The target is a B30.2/SPRY domain-containing protein from Clupeocephala.

Target sequence: DSCELTIDTNTVNGGLKLSDNNRKVTYVEEDQLYPDHPDRFDSYHQLLCRTGLTGRCYWEVEWSGSVYVSVSYRRIGRKGNSKDCWFGMNDQSWSLRCSDGGYSVRHNEIRTLITSISSSSSSGRVAVYVDCPAGSLSFYRVSSDTLIHLHTFSTTFTEPLYPGFWFWPGSSVSLC

Starting binder sequence: ELDPEIIRAVYAAKTLQEAAREFVKIVDRRARERGGEIDTQRRDELQDQFYLLFIKPRDAKRQ

Predicted starting complex, target first:
């Protein structure tokens, strides 16, 4: 069930720097001057991972700052500043917002606050579990060796799912 | 939803990171004026609205 994620470097926005053998992504002020590519997000500070998921998959990430930890169909928009390109703001993507203000989820712009726990930290670790045939997408907070359930989306997935991330200025995500 | 003070800070900034810093200053000041508590639900929503406003009018340098 555990999945190892790989960043699709052709999708990475120019304001996102890769480090740690492409396992850490950080918002930076300096344009990284990546080559133009039809798959690259050119406005939103986002990226997708490479492998489309069609089965059951579990992964963890460490986040810092304020981020969306997401899954998305590959066909999500890439160019311009339409909400059709922004994780969680359209019907093709599902997001967990992580920040020192706590957690919330968003799909098709609809926000659901996670009030069962609170956060006072500007960093943390979360887990994602997807069961594509079952139509289940679950988010957890990871605390030491304990999974604390945050939210489950139940829907029908009609296309492979790709992990993805969005970054507020100064934020980062490390693949675990 | 964003008010004029935040909008002015966004349009005065040269970079998104500079604009984000000004946003944080405004939020912190308002929290002190209310007795020191930040409404974390409102803060996160303002961050998203702020981001969307900035991206729309200031993403031209990626042309």
């Amino acid at each position: 069930d555990s999945c190892e994620l790989t960043i699709d470097t052709n999708t990475v926005n120019g304001g996102l720097k890769l480090s740690d053998n492409n396992r850490k992504v950080t918002y930076v002020e300096e344009d990284q001057l990546y080559p133009d590519h039809p798959d690259r997000f050119d406005s939103y500070h986002q990226l997708l991972c490479r492998t489309g998921l069609t089965g059951r998959c579990y992964w963890e990430v460490e986040w810092s700052g304020s981020v969306y930890v997401s899954v998305s169909y590959r066909r999500i928009g890439r160019k311009g500043n339409s909400k059709d390109c922004w994780f969680g703001m359209n019907d093709q993507s599902w997001s967990l917002r992580c920040s020192d203000g706590g957690y919330s989820v968003r799909h098709n712009e609809i926000r659901t606050l996670i009030t069962s726990i609170s956060s006072s930290s500007s960093s943390g670790r979360v887990a994602v579990y997807v069961d594509c045939p079952a139509g289940s997408l679950s988010f957890y907070r990871v605390s030491s060796d304990t999974l604390i359930h945050l939210h489950t989306f139940s829907t029908t997935f009609t296309e492979p799912l790709y992990p993805g991330f969005w970054f507020w200025p100064g934020s980062s995500v490390s693949l675990c | 939803e964003l008010d004029p003070e935040i909008i002015r800070a966004v349009y005065a900034a040269k970079t998104l990171q500079e604009a984000a810093r000004e946003f944080v200053k405004i939020v912190d000041r308002r929290a002190r004026e209310r007795g020191g508590e930040i409404d974390t639900q409102r803060r996160d929503e303002l961050q998203d609205q702020f981001y969307l406003l900035f991206i729309k009018p200031r993403d031209a340098k990626r042309q």

Every structure and outcome here comes from a model's prediction, not from an experiment.

Does Gln17→Ser/Arg43→Lys/Phe50→Val improve the binder's fit to the target? Yes, predicted binding improves greatly over the starting design. Gln17 rests against the target's Tyr27, Glu29 and Pro169, whereas Ser17 touches only Glu29, hydrogen-bonding to it through both backbone and side chain. Lys43 keeps the salt bridge to target Asp100, and Val50 still meets target Trp168, with less bulk. No one mutation can take the credit, and all three enter the baseline, the best design so far.

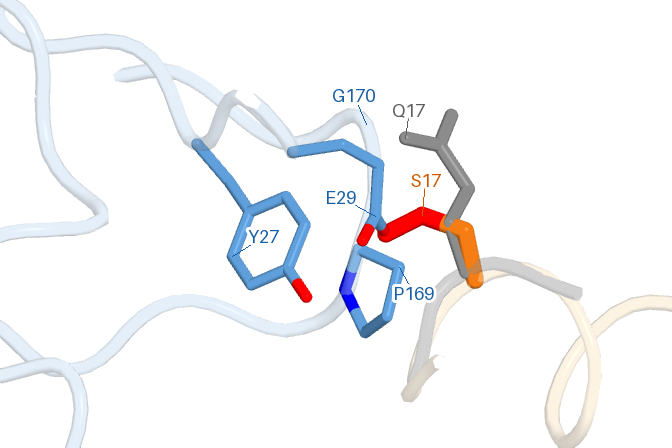
Gln17→Ser near target Tyr27, Glu29 and Pro169, with the old side chain gray, the new one orange and the target's residues blue. In every panel, a dashed line is a polar contact in that particular model; the text follows the consensus of the predictions, so the two can differ.

How is the Leu16→Arg variant predicted to rank: better, worse or tied? Worse. Leu16, in the binder's second helix, lies against the rings of the target's Tyr27 and Pro169. Arg16 loses both contacts and makes only a backbone hydrogen bond to target Glu29. This patch probably prefers a compact hydrophobic side chain to a long, charged one, and Leu16 stays.

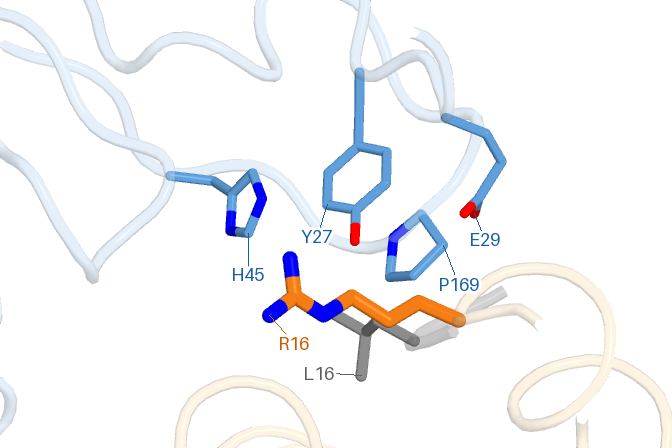
Leu16→Arg with target Tyr27, Glu29, His45 and Pro169.

Is Ala20→Val/Asp44→Met/Gln47→Met a neutral change for binding? No, it is predicted to be highly detrimental, so the baseline stands. In the second helix, Ala20 touches the target's Trp168 and Pro169, but Val20 reaches only Trp168. In the third, Met44 trades a hydrogen bond to target Ser99 for packing on Arg111 and Leu113, while Met47 loses hydrogen bonds to target Ser66 and Arg97. Either crowding at position 20 or the lost polar contacts could be responsible.

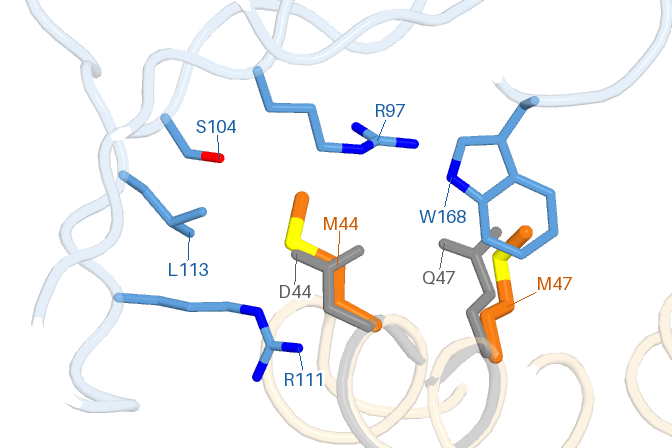
Asp44→Met/Gln47→Met with target Arg97, Arg111, Leu113 and Trp168, the old binder laid onto the new pose.

Is the Glu45→Gly/Tyr51→Leu/Leu52→Val version a better binder than the baseline? No, it is predicted to be far poorer and is dropped. The model cannot place it reliably, so only the old contacts offer clues. Tyr51 nestles among the target's Tyr44, His45, Trp86, Trp166 and Trp168, hydrogen-bonding to His45 and Trp166. Leucine has neither the ring nor the hydroxyl for that role. Glycine may also loosen the third helix where Glu45 touched target Arg111, while Leu52 had only light contacts to lose.

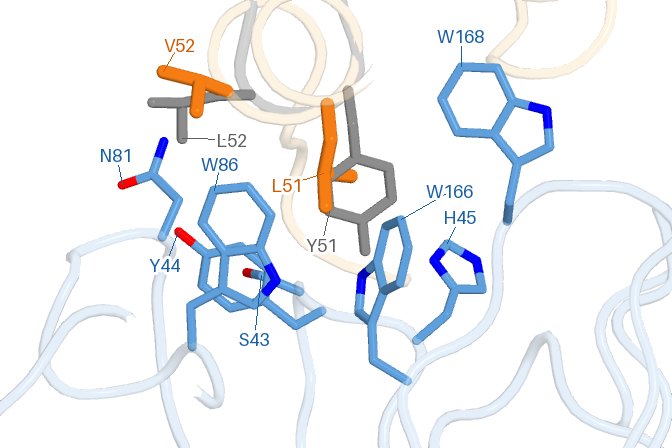
Tyr51→Leu/Leu52→Val with target Tyr44, His45, Trp86, Trp166 and Trp168.

Does Asp44→Leu/Gln47→Met/Phe54→Tyr/Lys61→Ala make the interface more complementary? Yes, predicted binding improves, and all four mutations join the baseline. Leu44 still lies against the target's Arg97 and Met47 against Trp168, although the hydrogen bonds to Ser99, Ser66 and Arg97 disappear. Positions 54 and 61 have no lasting target contact before or after. The contacts do not identify the source of the gain, but those hydrogen bonds look dispensable, and Met47 alone is unlikely to explain its earlier poor showing.

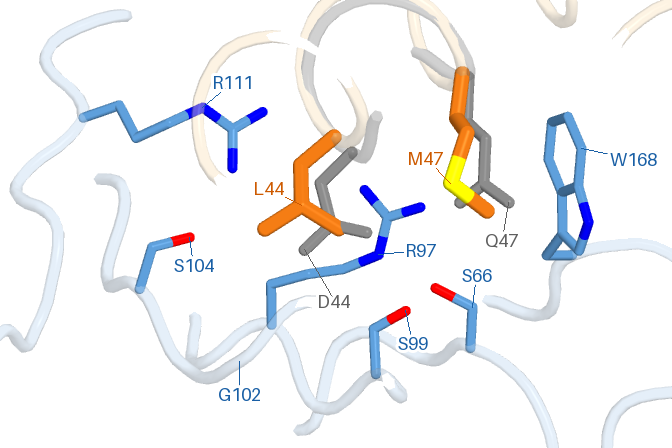
Asp44→Leu/Gln47→Met with target Ser66, Arg97, Ser99 and Trp168.

Is Leu44→Asp/Val50→Arg/Leu52→Pro expected to be better, worse or a tie? Much worse, and it is discarded. Asp44 gains a salt bridge to the target's Arg97 and a hydrogen bond to Ser99, but sits near the like-charged Asp100. Arg50 loses valine's contact with target Trp168, and Pro52 keeps target Trp86 but loses Tyr44. Earlier baselines accommodate Asp44, so the likelier causes are the charge at position 50 and a proline disrupting the helix beside binder Tyr51.

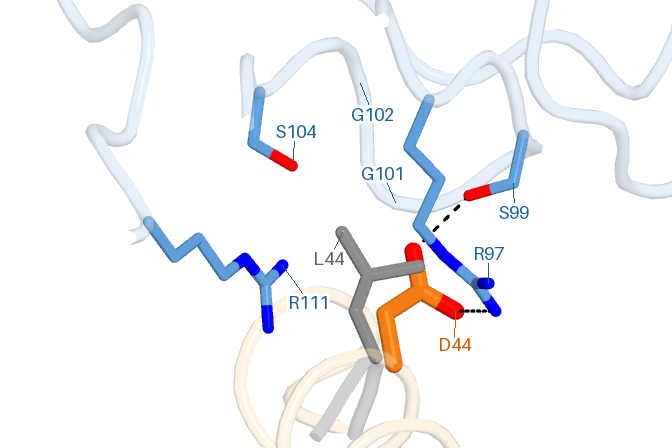
Leu44→Asp with target Arg97, Ser99 and Arg111.

Is Thr40→Pro neutral as far as binding goes? Yes, the prediction is about the same, and the baseline keeps threonine. Thr40 touches the target's Gly101 and hydrogen-bonds to its backbone, while Pro40 retains only the packing. That bond seems to contribute little, and proline is generally easier to accommodate near the start of a helix, as here, than in its middle.

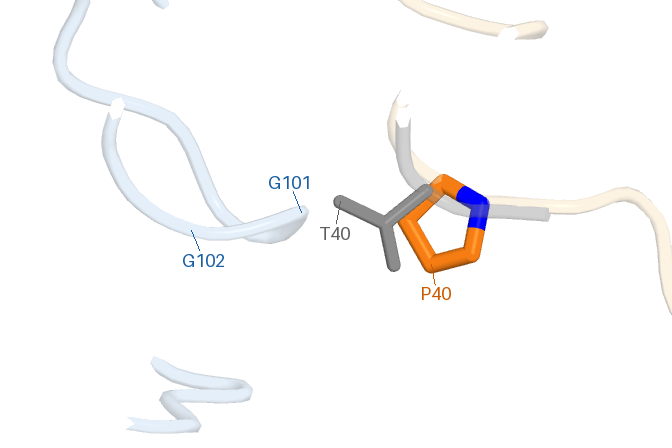
Thr40→Pro with target Gly101 and Gly102.

Would Thr40→Asp/Gln41→Glu/Tyr51→Trp/Asp59→Ser outperform the baseline? No, it is predicted to bind far more poorly and is set aside. No trustworthy bound arrangement emerges. In the baseline, Thr40 meets the target's Gly101, Gln41 touches Arg111, and Asp59 hydrogen-bonds to Ser43 and Asn81. Tryptophan at binder position 51 remains aromatic, but is bulkier than tyrosine and lacks its hydroxyl. A misfit there is plausible, though the other three mutations may contribute.

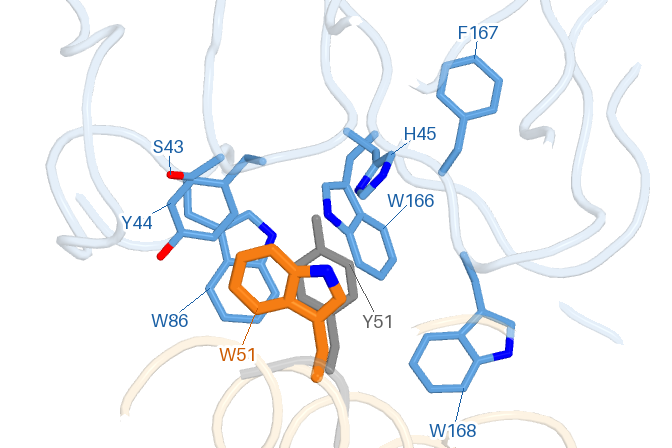
Tyr51→Trp with target Tyr44, His45, Trp86, Trp166 and Trp168.

Does Pro57→Lys help the binder complement the target? Yes, predicted binding improves, and Lys57 is carried forward. Neither residue makes a sustained target contact, but the neighbors change: binder Lys56 now hydrogen-bonds to target Asn81, Arg58 bonds to the backbone of target Ser43, and Tyr51 regains contact with target Trp168. A few packing contacts are lost. Removing proline probably lets the end of the third helix settle more favorably.

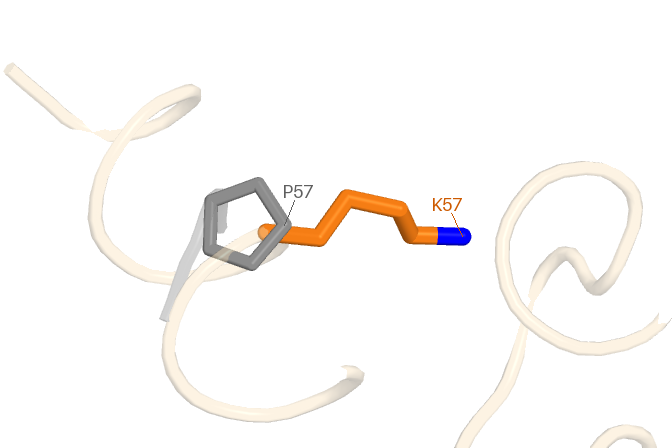
Pro57→Lys, with no target residue close enough to be drawn.

Better, worse or tied: where does the model put Ala20→Gln? Worse, so alanine stays. Its methyl group touches both Trp168 and Pro169 of the target, while Gln20 keeps only Trp168. Valine loses the same contact in its variant, which suggests that this spot suits a very small side chain.

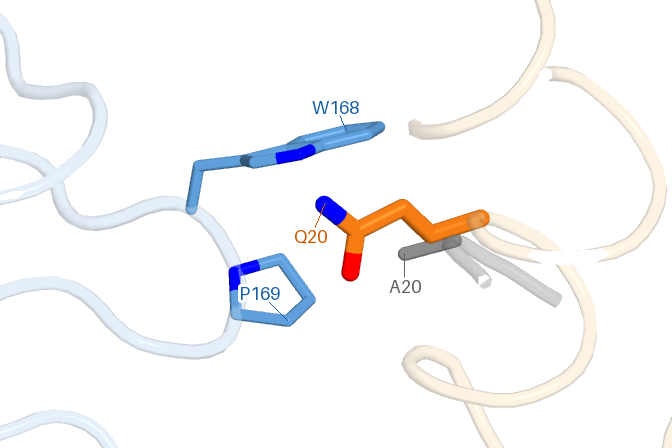
Ala20→Gln with target Trp168 and Pro169.

Is Ser17→Gln a neutral change? Yes, predicted binding is essentially level, and Ser17 remains. Glutamine gives up the side-chain hydrogen bond to the target's Glu29, keeps the backbone one and adds packing on Pro169. Since restoring the original residue costs so little here, the first variant's large gain may owe more to position 43 or 50.

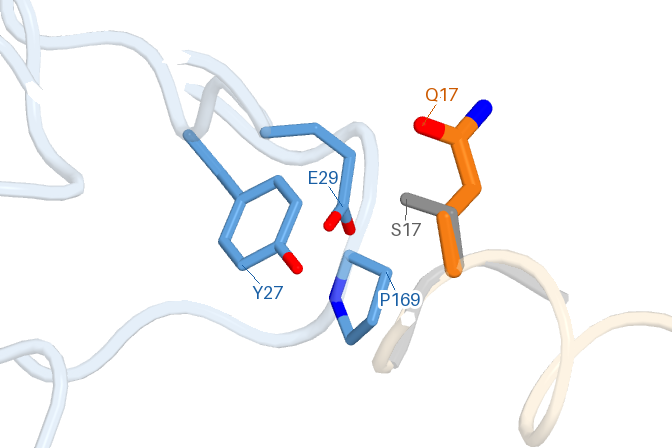
Ser17→Gln with target Tyr27, Glu29 and Pro169.

Is the Leu16→Ile/Leu44→His/Leu52→Val/Ile55→Val version the better binder? No, it is predicted to be poorer, and the baseline holds. Ile16 keeps the target's Tyr27 and Pro169. His44 adds packing on target Ser99 and Arg111 and a hydrogen bond to Ser104. Val52 loses target Tyr44, and position 55 merely grazes the target either way. Thinner packing at 52, or the weaker helix preference of β-branched residues, might outweigh the new contacts.

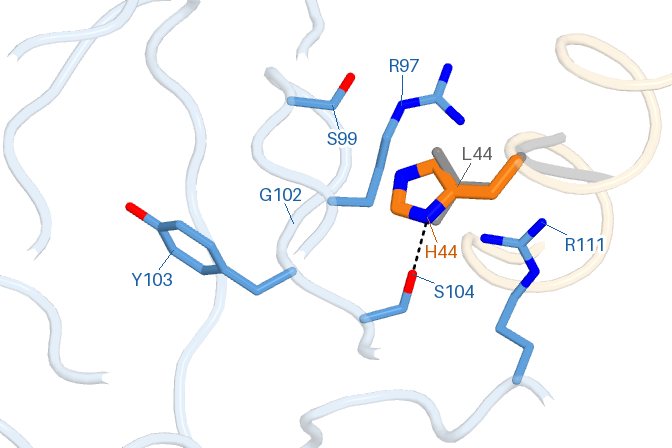
Leu44→His with target Arg97, Ser99, Ser104 and Arg111.

Does Thr15→Ser/Leu16→Ile/Val50→Arg give a better fit to the target? No, predicted binding worsens sharply, and none of these is kept. In the loop before the second helix, Ser15 only brushes the target's Glu29, on which Thr15 rests, and binder Ser17 loses its backbone bond to that residue. Ile16 preserves leucine's contacts, while Arg50 loses valine's faint touch on target Trp168. Both variants containing Arg50 fare very poorly, making it a suspect, though neither isolates it.

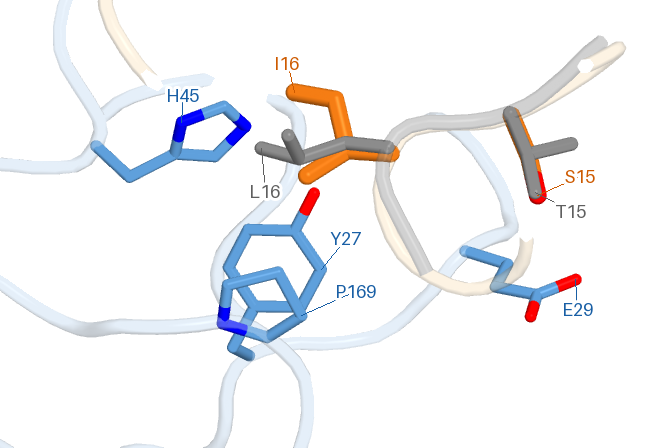
Thr15→Ser/Leu16→Ile with target Tyr27, Glu29 and Pro169.

Does the Leu52→Met variant come out better, worse or tied? It is a predicted tie, and leucine stays. Both side chains lie against the target's Tyr44 and Trp86. Valine and proline reach only Trp86 where they can be placed, so a hydrophobic residue long enough to span both rings seems suitable.

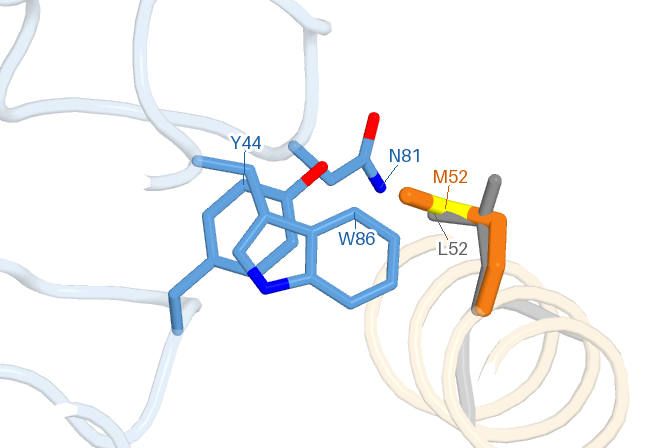
Leu52→Met with target Tyr44, Asn81 and Trp86.

Is Lys56→Ile neutral for binding? Yes, the prediction hardly moves, and Lys56 is retained. Lysine hydrogen-bonds to the target's Asn81, whereas isoleucine only skims it. The bond is probably worth little because water can satisfy polar groups at the edge of an interface.

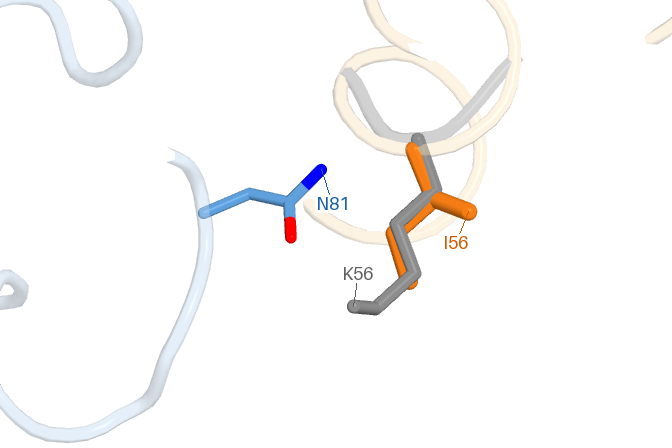
Lys56→Ile with target Asn81.

Does the Thr15→His/Leu44→Trp/Tyr51→Met/Lys56→Asn version beat the baseline? No, it is predicted to be a much poorer binder and is not adopted. His15 still touches the target's Glu29, Asn56 still bonds to Asn81, and Trp44 spreads over Arg97, Ser99, Gly101 through Ser104, and Leu113. Met51, however, keeps only target Trp166 and Trp168, losing Tyr44, His45, Trp86 and all of tyrosine's hydrogen bonds. That loss is the likeliest cause, although the bulky Trp44 could also be disruptive.

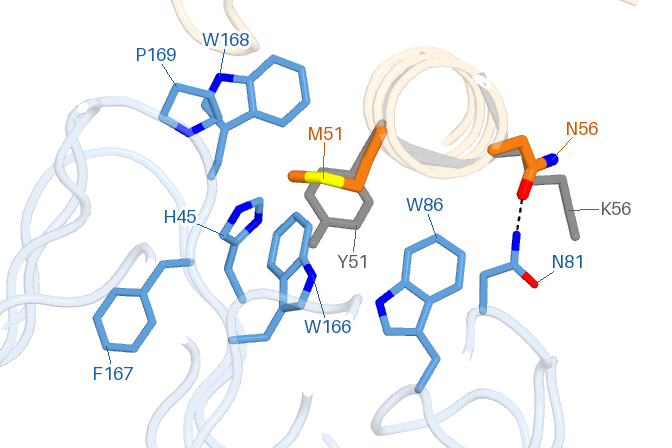
Tyr51→Met/Lys56→Asn with target His45, Asn81, Trp86, Trp166 and Trp168.

Does Val50→Trp improve complementarity with the target? No, predicted binding is far worse, so valine stays. Trp50 packs on the target's Trp168, which Val50 scarcely reaches. Yet binder Tyr51 loses that same partner, Asp48 loses its salt bridge to target Arg97, and Thr40 no longer packs on target Gly101. The large ring seems to push the helix out of position, which would also fit the early gain when Phe50 is replaced.

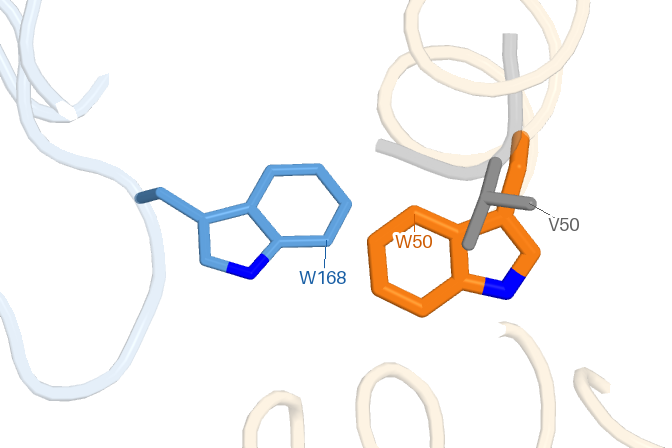
Val50→Trp with target Trp168.

The best design overall is the baseline reached with Pro57→Lys, predicted to bind far better than the start. It carries Gln17→Ser/Arg43→Lys/Asp44→Leu/Gln47→Met/Phe50→Val/Phe54→Tyr/Pro57→Lys/Lys61→Ala.

Final binder sequence: ELDPEIIRAVYAAKTLSEAAREFVKIVDRRARERGGEIDTQRKLELMDQVYLLYIKKRDAARQ

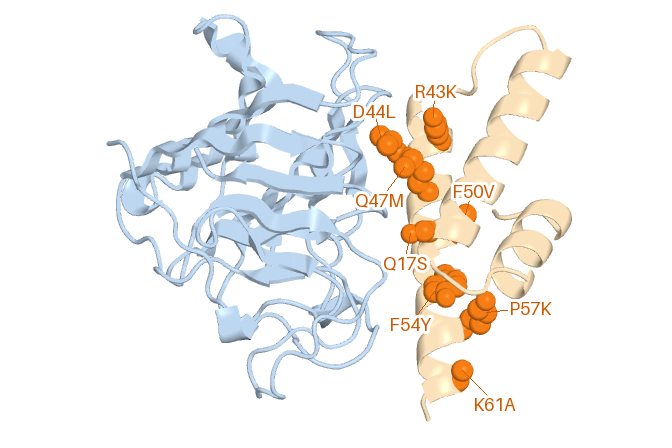
The final complex, with the target pale blue, the binder pale orange and the side chains that differ from the start as orange spheres.

The predictions favor a binder built around Tyr51, which packs and hydrogen-bonds within the target's cluster of Tyr44, His45, Trp86, Trp166 and Trp168. Every variant replacing it fares far worse, though always alongside other mutations. Binder Asp48 pairs with target Arg97, Arg106 and Arg111 and bonds to Tyr68, so an acidic residue looks well suited there, but no variant tests it.

Around this core, the predictions favor hydrophobic side chains of modest size: Leu16 on the target's Tyr27 and Pro169, a tiny Ala20 against Trp168 and Pro169, a small Val50 near Trp168, and leucine or methionine at 52 across Tyr44 and Trp86. Leu44 and Met47 serve without hydrogen bonds, and binder positions 17, 40 and 56 tolerate the single substitutions tried. The changes to avoid are arginine at 16, larger residues at 20, bulk or probably positive charge at 50, and proline in the middle or late part of the third helix, even where it does not touch the target.